# A helical minibinder for the chloroplast ATP synthase epsilon chain

Our target was the epsilon chain of chloroplast ATP synthase: MTLNLCVLTPNRIVWDSEVKEIILSTNSGQIGVLANHAPIATAVDIGILKIRLANQWLTMALMGGFARIGNNEITILVNDAEKNSDIDPQEAQQTLEIAEANLRKAEGKRQTIEANLALRRARTRVEALNTI

We began with this 81-residue minibinder: DDDDEIVLEKEIKFLRAFRKVVKFAKKLRKAERKLKDGDDGGDEEAAKELRELRRKYREAMFELLDAFEEFEEEKRKEEDD

This is the structural model for those sequences.
């Protein structure tokens, strides 16, 4: 049978349909999920979600959260998610450059933590554009 | 063990919040589809219900993400200690 994938953010349902496979970035590394995968619950890192449909792979940038897998259902709950097709390449590159500059200018622990988080997010958005 | 009980309590809270989010997400999707396909705003009760569902969904989702972070943090503390 097929897998059902649901990707949720606080603002909207980003994805809700059948897929053939996903490749998910977790805090312990990447995992691949096919139909009949053993149940797991895992933290989702800021990183790339790859989705295999019948014909194609689709890439999505995820901004961290949680995933639950079981009974051929995958529910991914993240702070934010963007399909690569929805990411403006020029804006993503500009945001990356701003994030890099802000990290270099960060003073103190709080600013450095915030700057690093913004940089991880910006890098992931650019990575999603370069990952098929 | 007291550490196991604390982690279990946070896991139960997280899983309960997870079910709530999924429930509201299903209702929200259905309400959004119904309003978009049907009346264009003549049904104040439906529009009010949609706004309330969006608010509940958003609140449930933030609570879930917070509960998950608390659960993961507690697990990490025990592994480090």
């Amino acid at each position: 049978m097929t897998l059902n994938l649901c990707v949720l953010t606080p603002n909207r349902i980003v994805w809700d349909s059948e897929v053939k496979e996903i490749i998910l970035s977790t805090n312990s590394g990447q995992i691949g999920v096919l139909a009949n995968h053993a149940p797991i619950a895992t933290a989702v890192d800021i990183g790339i979600l790859k989705i295999r449909l019948a014909n194609q792979w689709l890439t999505m940038a995820l901004m961290g959260g949680f995933a639950r897998i079981g009974n051929n259902e995958i529910t991914i709950l993240v702070n934010d998610a963007e399909k690569n097709s929805d990411i403006d390449p020029q804006e993503a590159q500009q945001t990356l450059e701003i994030a890099e500059a802000n990290l270099r200018k960060a003073e103190g622990k709080r600013q450095t933590i915030e700057a690093n988080l913004a940089l991880r997010r910006a890098r992931t958005r650019v990575e999603a554009l370069n990952t098929i | 063990d007291d550490d196991d009980e604390i982690v279990l309590e946070k896991e139960i809270k997280f899983l309960r919040a997870f079910r709530k989010v999924v429930k509201f997400a299903k209702k929200l999707r259905k309400a959004e589809r119904k309003l978009k396909d049907g009346d264009d705003g003549g049904d104040e009760e439906a529009a009010k219900e949609l706004r309330e569902l969006r608010r509940k969904y958003r609140e449930a989702m933030f609570e879930l993400l917070d509960a998950f972070e608390e659960f993961e943090e507690e697990k990490r503390k025990e592994e480090d200690d």

The site lay across several target strands, taking in F66, R68 and L77 in one region and I13 and D16 in another, beside the P10–N11 loop. Both binder helices faced it. Nobody measured binding here; every structure and outcome was computed.

Each round mutated the parent sequence, meaning the best design up to that point. I'll flag the target's residues as we go; all others belong to the binder.

## The strand surface

Round 1 combined R33->Y, L64->T and F68->W. On helix 1, R33 had no lasting contact; on helix 2, L64 touched target L77, and F68 met target A43 and F66. With these engineered in, the target was predicted to find the binder a far tighter partner, and this became the parent sequence. W68 added target T42 and a hydrogen bond to the target's G65 backbone, T64 touched target F66 and L77, and Y33 stayed free. The larger ring may have helped, but we can't credit any one mutation.

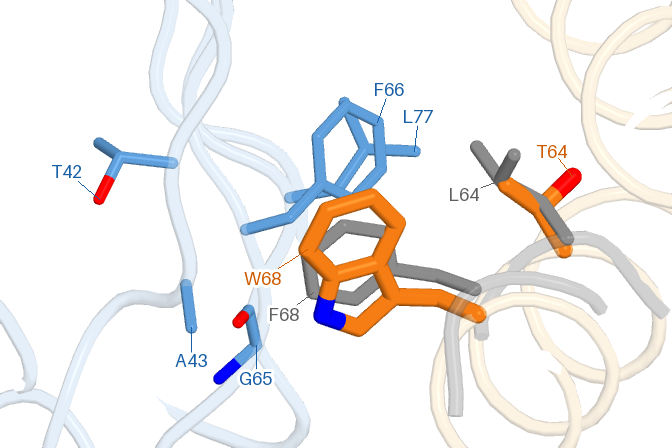
F68->W and L64->T, with old side chains in gray, new ones in orange, and target T42, A43, G65, F66 and L77 in blue. Dashes in these pictures mark polar contacts in a single prediction; the text counts only contacts that most of the models share.

Round 2 tried R29->H, where the arginine lay against target I13 and formed a salt bridge with target D16. The mutation severely compromised predicted affinity, and no reliable binding arrangement emerged. Histidine, shorter and mostly neutral, probably could not maintain that bridge.

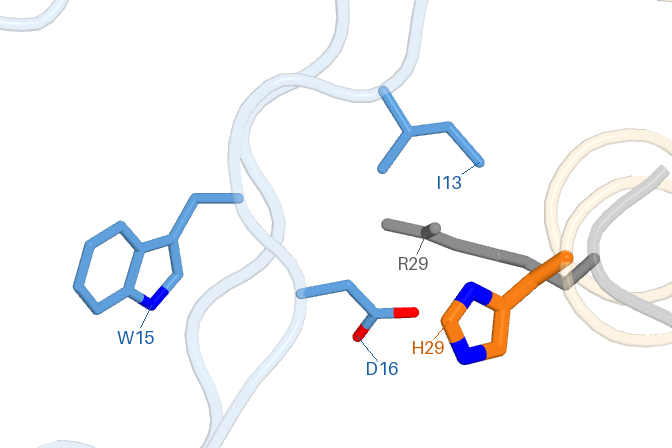
R29->H beside target I13, W15 and D16.

Round 3 made F18->P in helix 1, replacing a ring nestled among target F66, R68, T75 and L77. With proline present, the binder's hold was expected to loosen greatly. The complex could not be modelled with confidence; proline likely both removed packing and disturbed the helix.

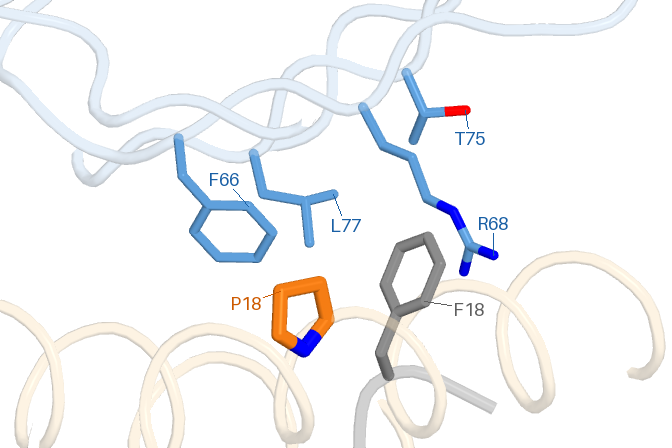
F18->P among target F66, R68, T75 and L77.

## The target's P10 loop and nearby strands

Round 4 paired R29->K, at the salt bridge to target D16, with E32->L, at a position lacking stable contacts. The target was predicted to find this a tighter partner, so both mutations were carried forward. K29 kept the bridge and touched target C6 and I13, while L32 settled against target N11, R12 and I13. The binder shifted, moving F18 from target T75 and L77 toward target A41 and A67. Adding nonpolar contact while preserving the charge pair plausibly explained the gain.

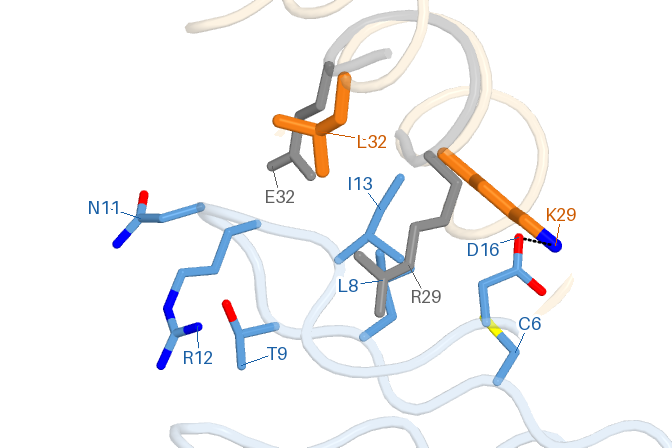
R29->K and E32->L near target C6, N11, R12, I13 and D16, with the old binder overlaid on the new pose.

Round 5 introduced L28->Q, where leucine rested on target P10. The mutation sharply reduced computed affinity. Glutamine still touched that proline and even hydrogen-bonded to the target backbone at T9 and P10. Perhaps those bonds did not repay the cost of pulling an amide out of water.

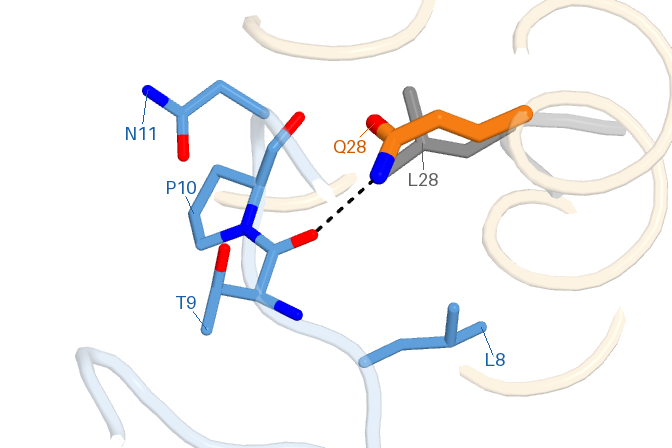
L28->Q beside target T9, P10 and N11.

Round 6 brought F18->M and R54->T. F18 contacted target A41, F66, A67 and R68; R54, on helix 2, hydrogen-bonded to the target's N11 and P10 backbone. With both present, the modelled hold loosened. Methionine lost target A67, and threonine touched target P10 without the hydrogen bonds. Either loss could have mattered.

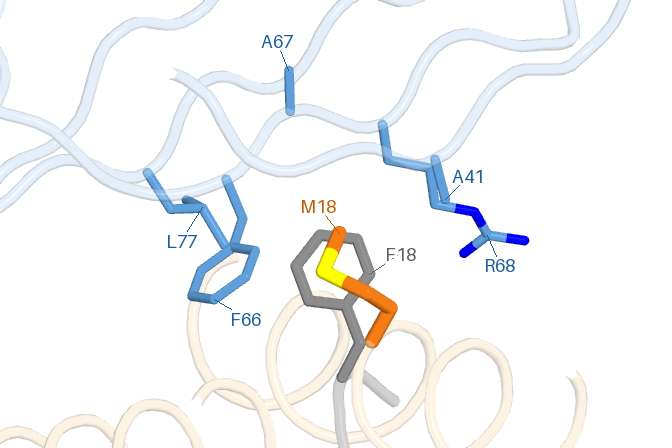
F18->M among target A41, F66, A67 and R68.

Round 7 combined L15->I, Y33->E and R54->H. L15 grazed target A41, R54 held the loop, and Y33 by now lay against target I13 and hydrogen-bonded to target D16. The predicted result was a far looser partner. The binder shifted, I15 and E33 made no lasting contacts, and H54 bonded to the target's N11 backbone. Putting glutamate near the target's acidic D16 may have contributed.

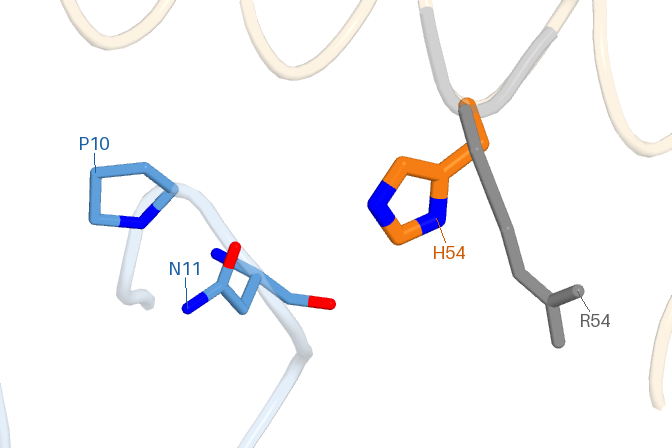
R54->H near target P10 and N11, with the old binder overlaid on the new pose.

Round 8 made L28->R, R54->K and E72->Q. L28 and R54 both touched target P10, while E72 had no regular partner. Together they badly compromised predicted affinity. In a shifted pose, R28 only brushed target I13, and neither K54 nor Q72 engaged. Losing those loop contacts was a likely cause.

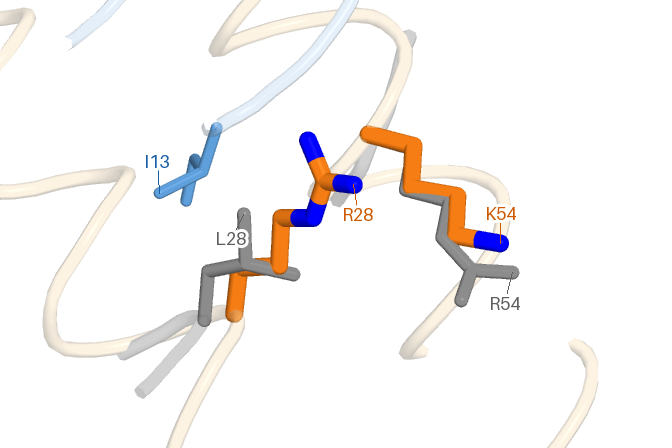
L28->R and R54->K with target I13, the old binder superimposed on the new pose.

## Around the target's F66 and L77

Round 9 tried F18->W, K29->Y and Y33->A, changing the ring beside target F66 and both partners of target D16. With these present, the hold was expected to loosen drastically. No dependable pose emerged, so crowding by tryptophan and loss of the salt bridge remained guesses.

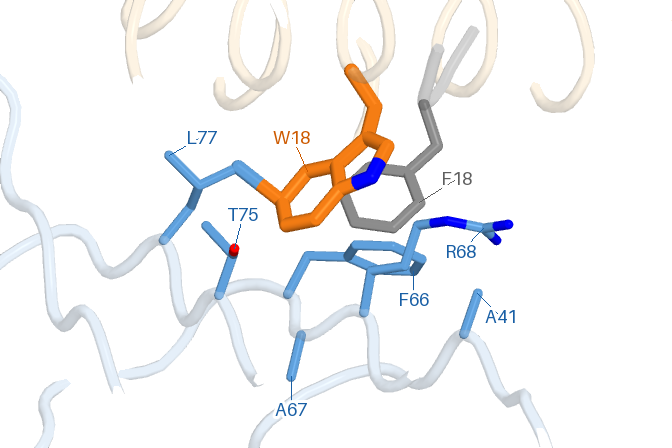
F18->W among target A41, F66, A67 and R68.

Round 10 combined V21->F, V22->A and M61->V. V21 skimmed target L77, V22 touched target R68, and M61 lay on target F66. The target was predicted to find this a much looser partner. F21 gained packing against target F66 and L77, but A22 and V61 scarcely reached their old neighbours. The shortening may have outweighed the added ring.

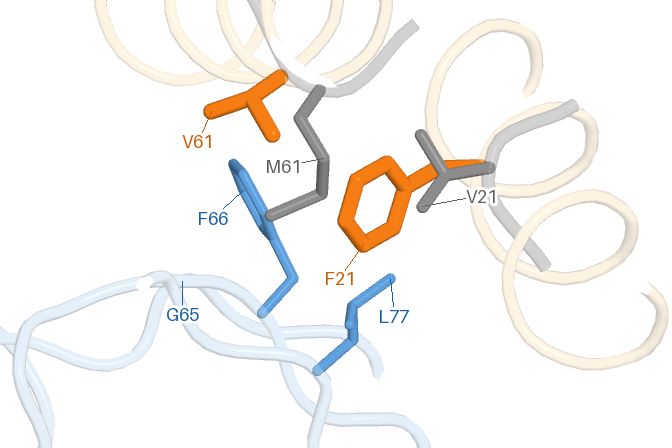
V21->F and M61->V near target G65, F66 and L77.

Round 11 introduced A25->V, K26->R and L65->F. A25 touched target L77, K26 sat near the similarly charged target R68, and L65 met target F66. The mutations cut computed affinity steeply, leaving the binder's placement uncertain. Bulkier side chains perhaps did not fit the close-packed positions.

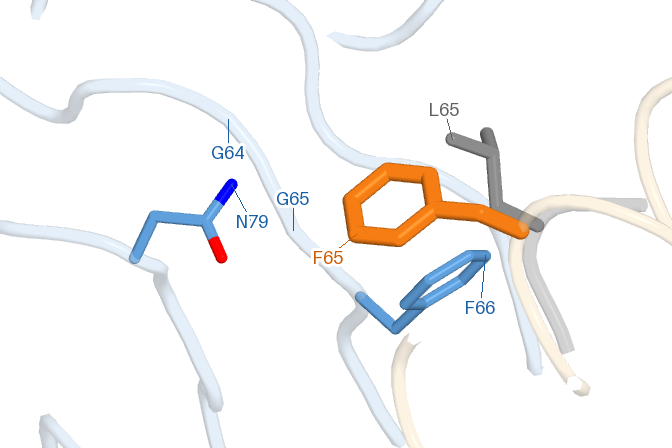
L65->F beside target G64, G65, F66 and N79.

Round 12 made T64->E, where threonine leaned on target F66. With glutamate there, the predicted hold loosened greatly. E64 still touched that ring, though V22 lost target R68. A charged carboxylate probably suited this nonpolar surface poorly.

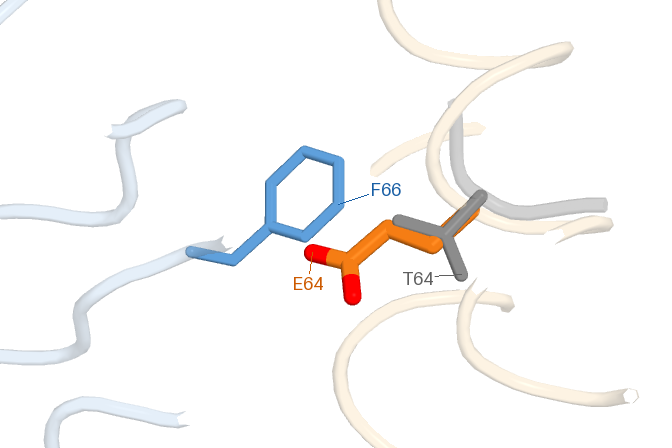
T64->E beside target F66.

Round 13 brought Y33->N, W68->I and E72->N. Y33 engaged target I13 and D16, W68 covered target T42, A43 and F66, and E72 had no persistent contact. The modelled binder became a far looser partner. N33 merely grazed target I13, as I68 did target A43, suggesting that smaller residues could not replace the aromatic surfaces.

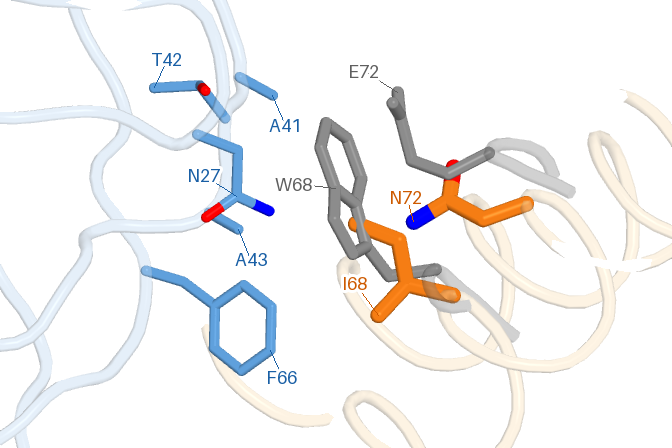
W68->I and E72->N near target N27, T42, A43 and F66.

## Along helix 1 and out to the binder's ends

Round 14 paired V22->E with L28->K, replacing residues that touched target R68 and P10, respectively. The pair strongly compromised predicted affinity. Yet E22 formed a salt bridge with target R68, and K28 hydrogen-bonded to the target's T9 backbone. As in round 5, burying polar groups may have cost more than the new bonds returned.

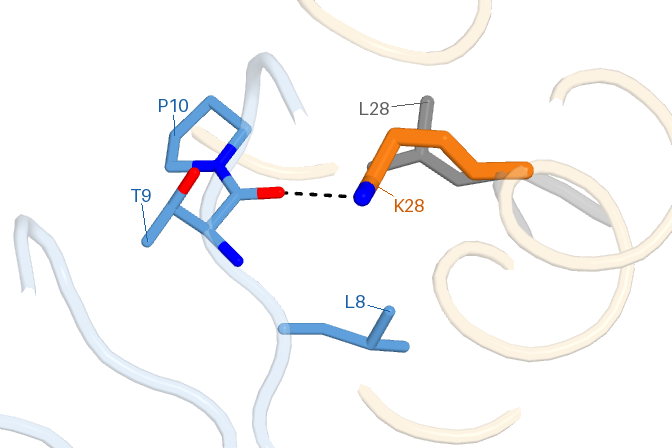
L28->K beside target L8, T9 and P10.

Round 15 tried L15->H, where leucine just brushed target A41. With histidine present, the predicted hold stayed about the same, and the parent sequence was retained. The contact remained marginal, so this position probably contributed little.

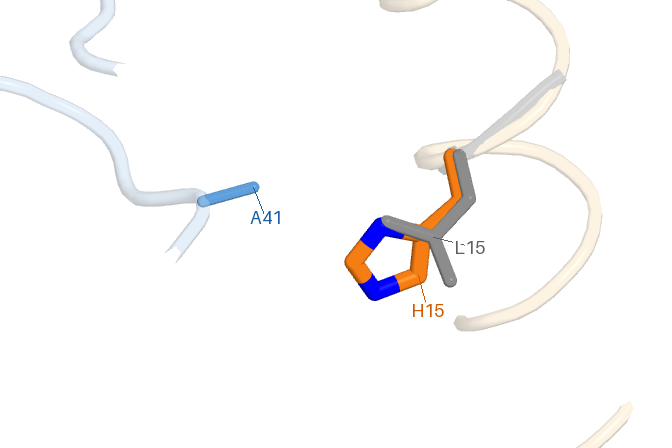
L15->H near target A41.

Round 16 made V22->L, again at the contact with target R68. The target was predicted to find this a tighter partner, and it became the parent sequence. Leucine kept that contact and added target T75, its extra length apparently filling available space.

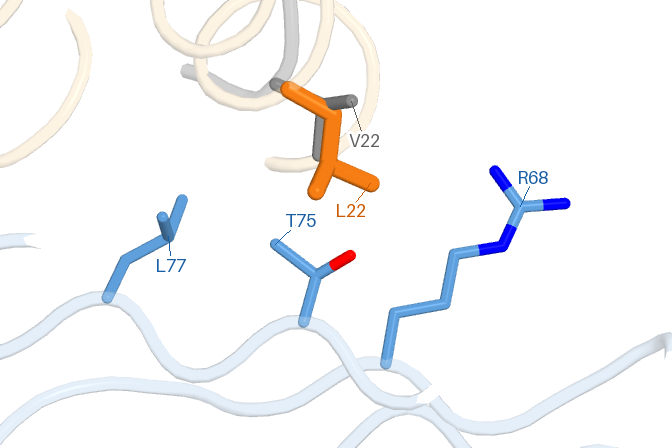
V22->L among target R68, T75 and L77.

Round 17 combined D2->I and R76->E, neither at a position in regular contact with the target. The mutations left computed affinity roughly unchanged and were not kept. The new residues also stayed off the interface, presumably explaining the indifference.

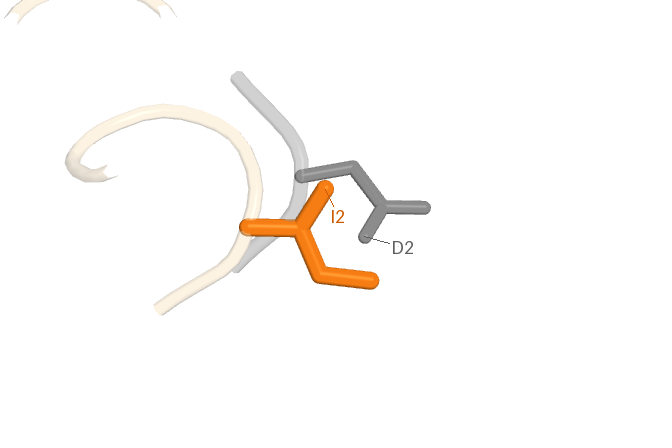
D2->I, with no target residue near enough to draw.

Round 18 introduced A25->M, where alanine sat against target L77. With methionine present, the hold was expected to loosen. M25 reached target L8, T75 and L77, but L22 lost target T75. Extra bulk may have crowded its neighbour, consistent with the valine-containing design in round 11.

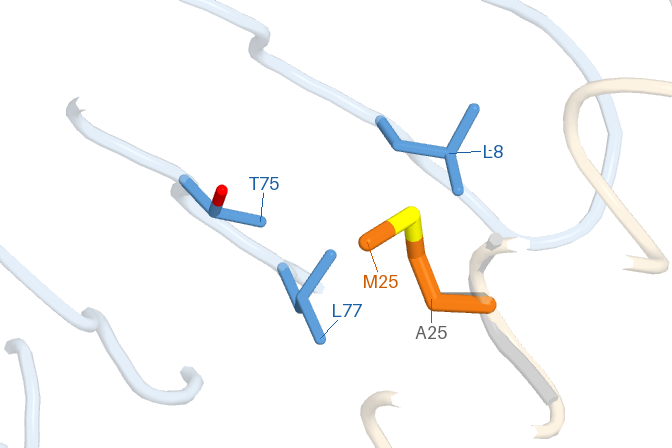
A25->M among target L8, T75 and L77.

Round 19 made L32->N, where leucine spanned target N11, R12 and I13. The mutation greatly reduced predicted affinity. Asparagine kept only target I13, and L28 lost target P10. Leucine's nonpolar bulk had probably helped seat this stretch of helix.

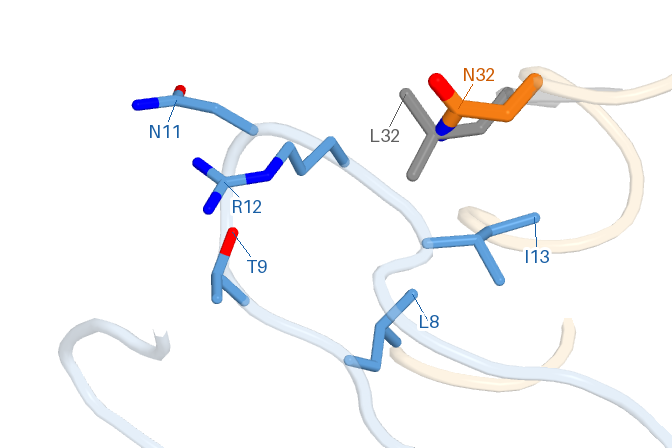
L32->N beside target N11, R12 and I13.

## The whole interface

The best design came from round 16, carrying V22->L, R29->K, E32->L, R33->Y, L64->T and F68->W. It had a confidently modelled interface and was predicted to bind far better than the start.

Here is its sequence: DDDDEIVLEKEIKFLRAFRKVLKFAKKLKKALYKLKDGDDGGDEEAAKELRELRRKYREAMFETLDAWEEFEEEKRKEEDD

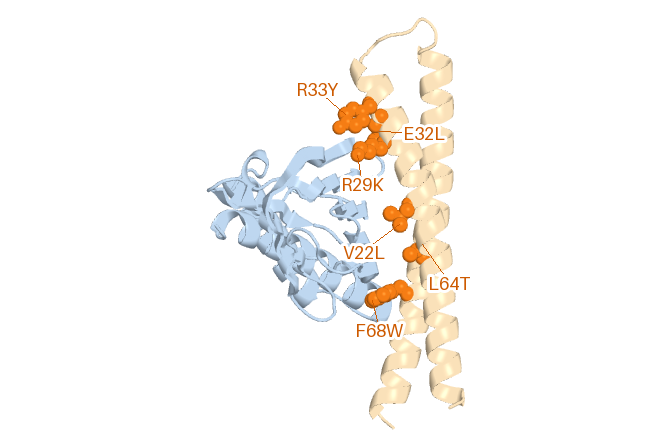
The final complex, with the target in pale blue, the binder in pale orange, and side chains changed from the start as orange spheres.

So what did this target want? On its strands, the predictions favored aromatic F18 and W68 around target F66, supported by F14, M61, L65 and an uncharged residue at 64. They favored leucine at 22, reaching target R68 and T75, beside a small alanine at 25 against target L77.

Along the target's P10 to I13 stretch, they favored nonpolar L28 and L32, with R54 hydrogen-bonding to the loop. Target D16 was best served by positively charged K29 and hydrogen-bonding Y33, although positions 33, 54 and 68 were never changed alone.

The predictions argued against proline at 18, bulk at 25, histidine at 29, negative charge at 64, and polar replacements for L28 or L32, even when those offered new hydrogen bonds.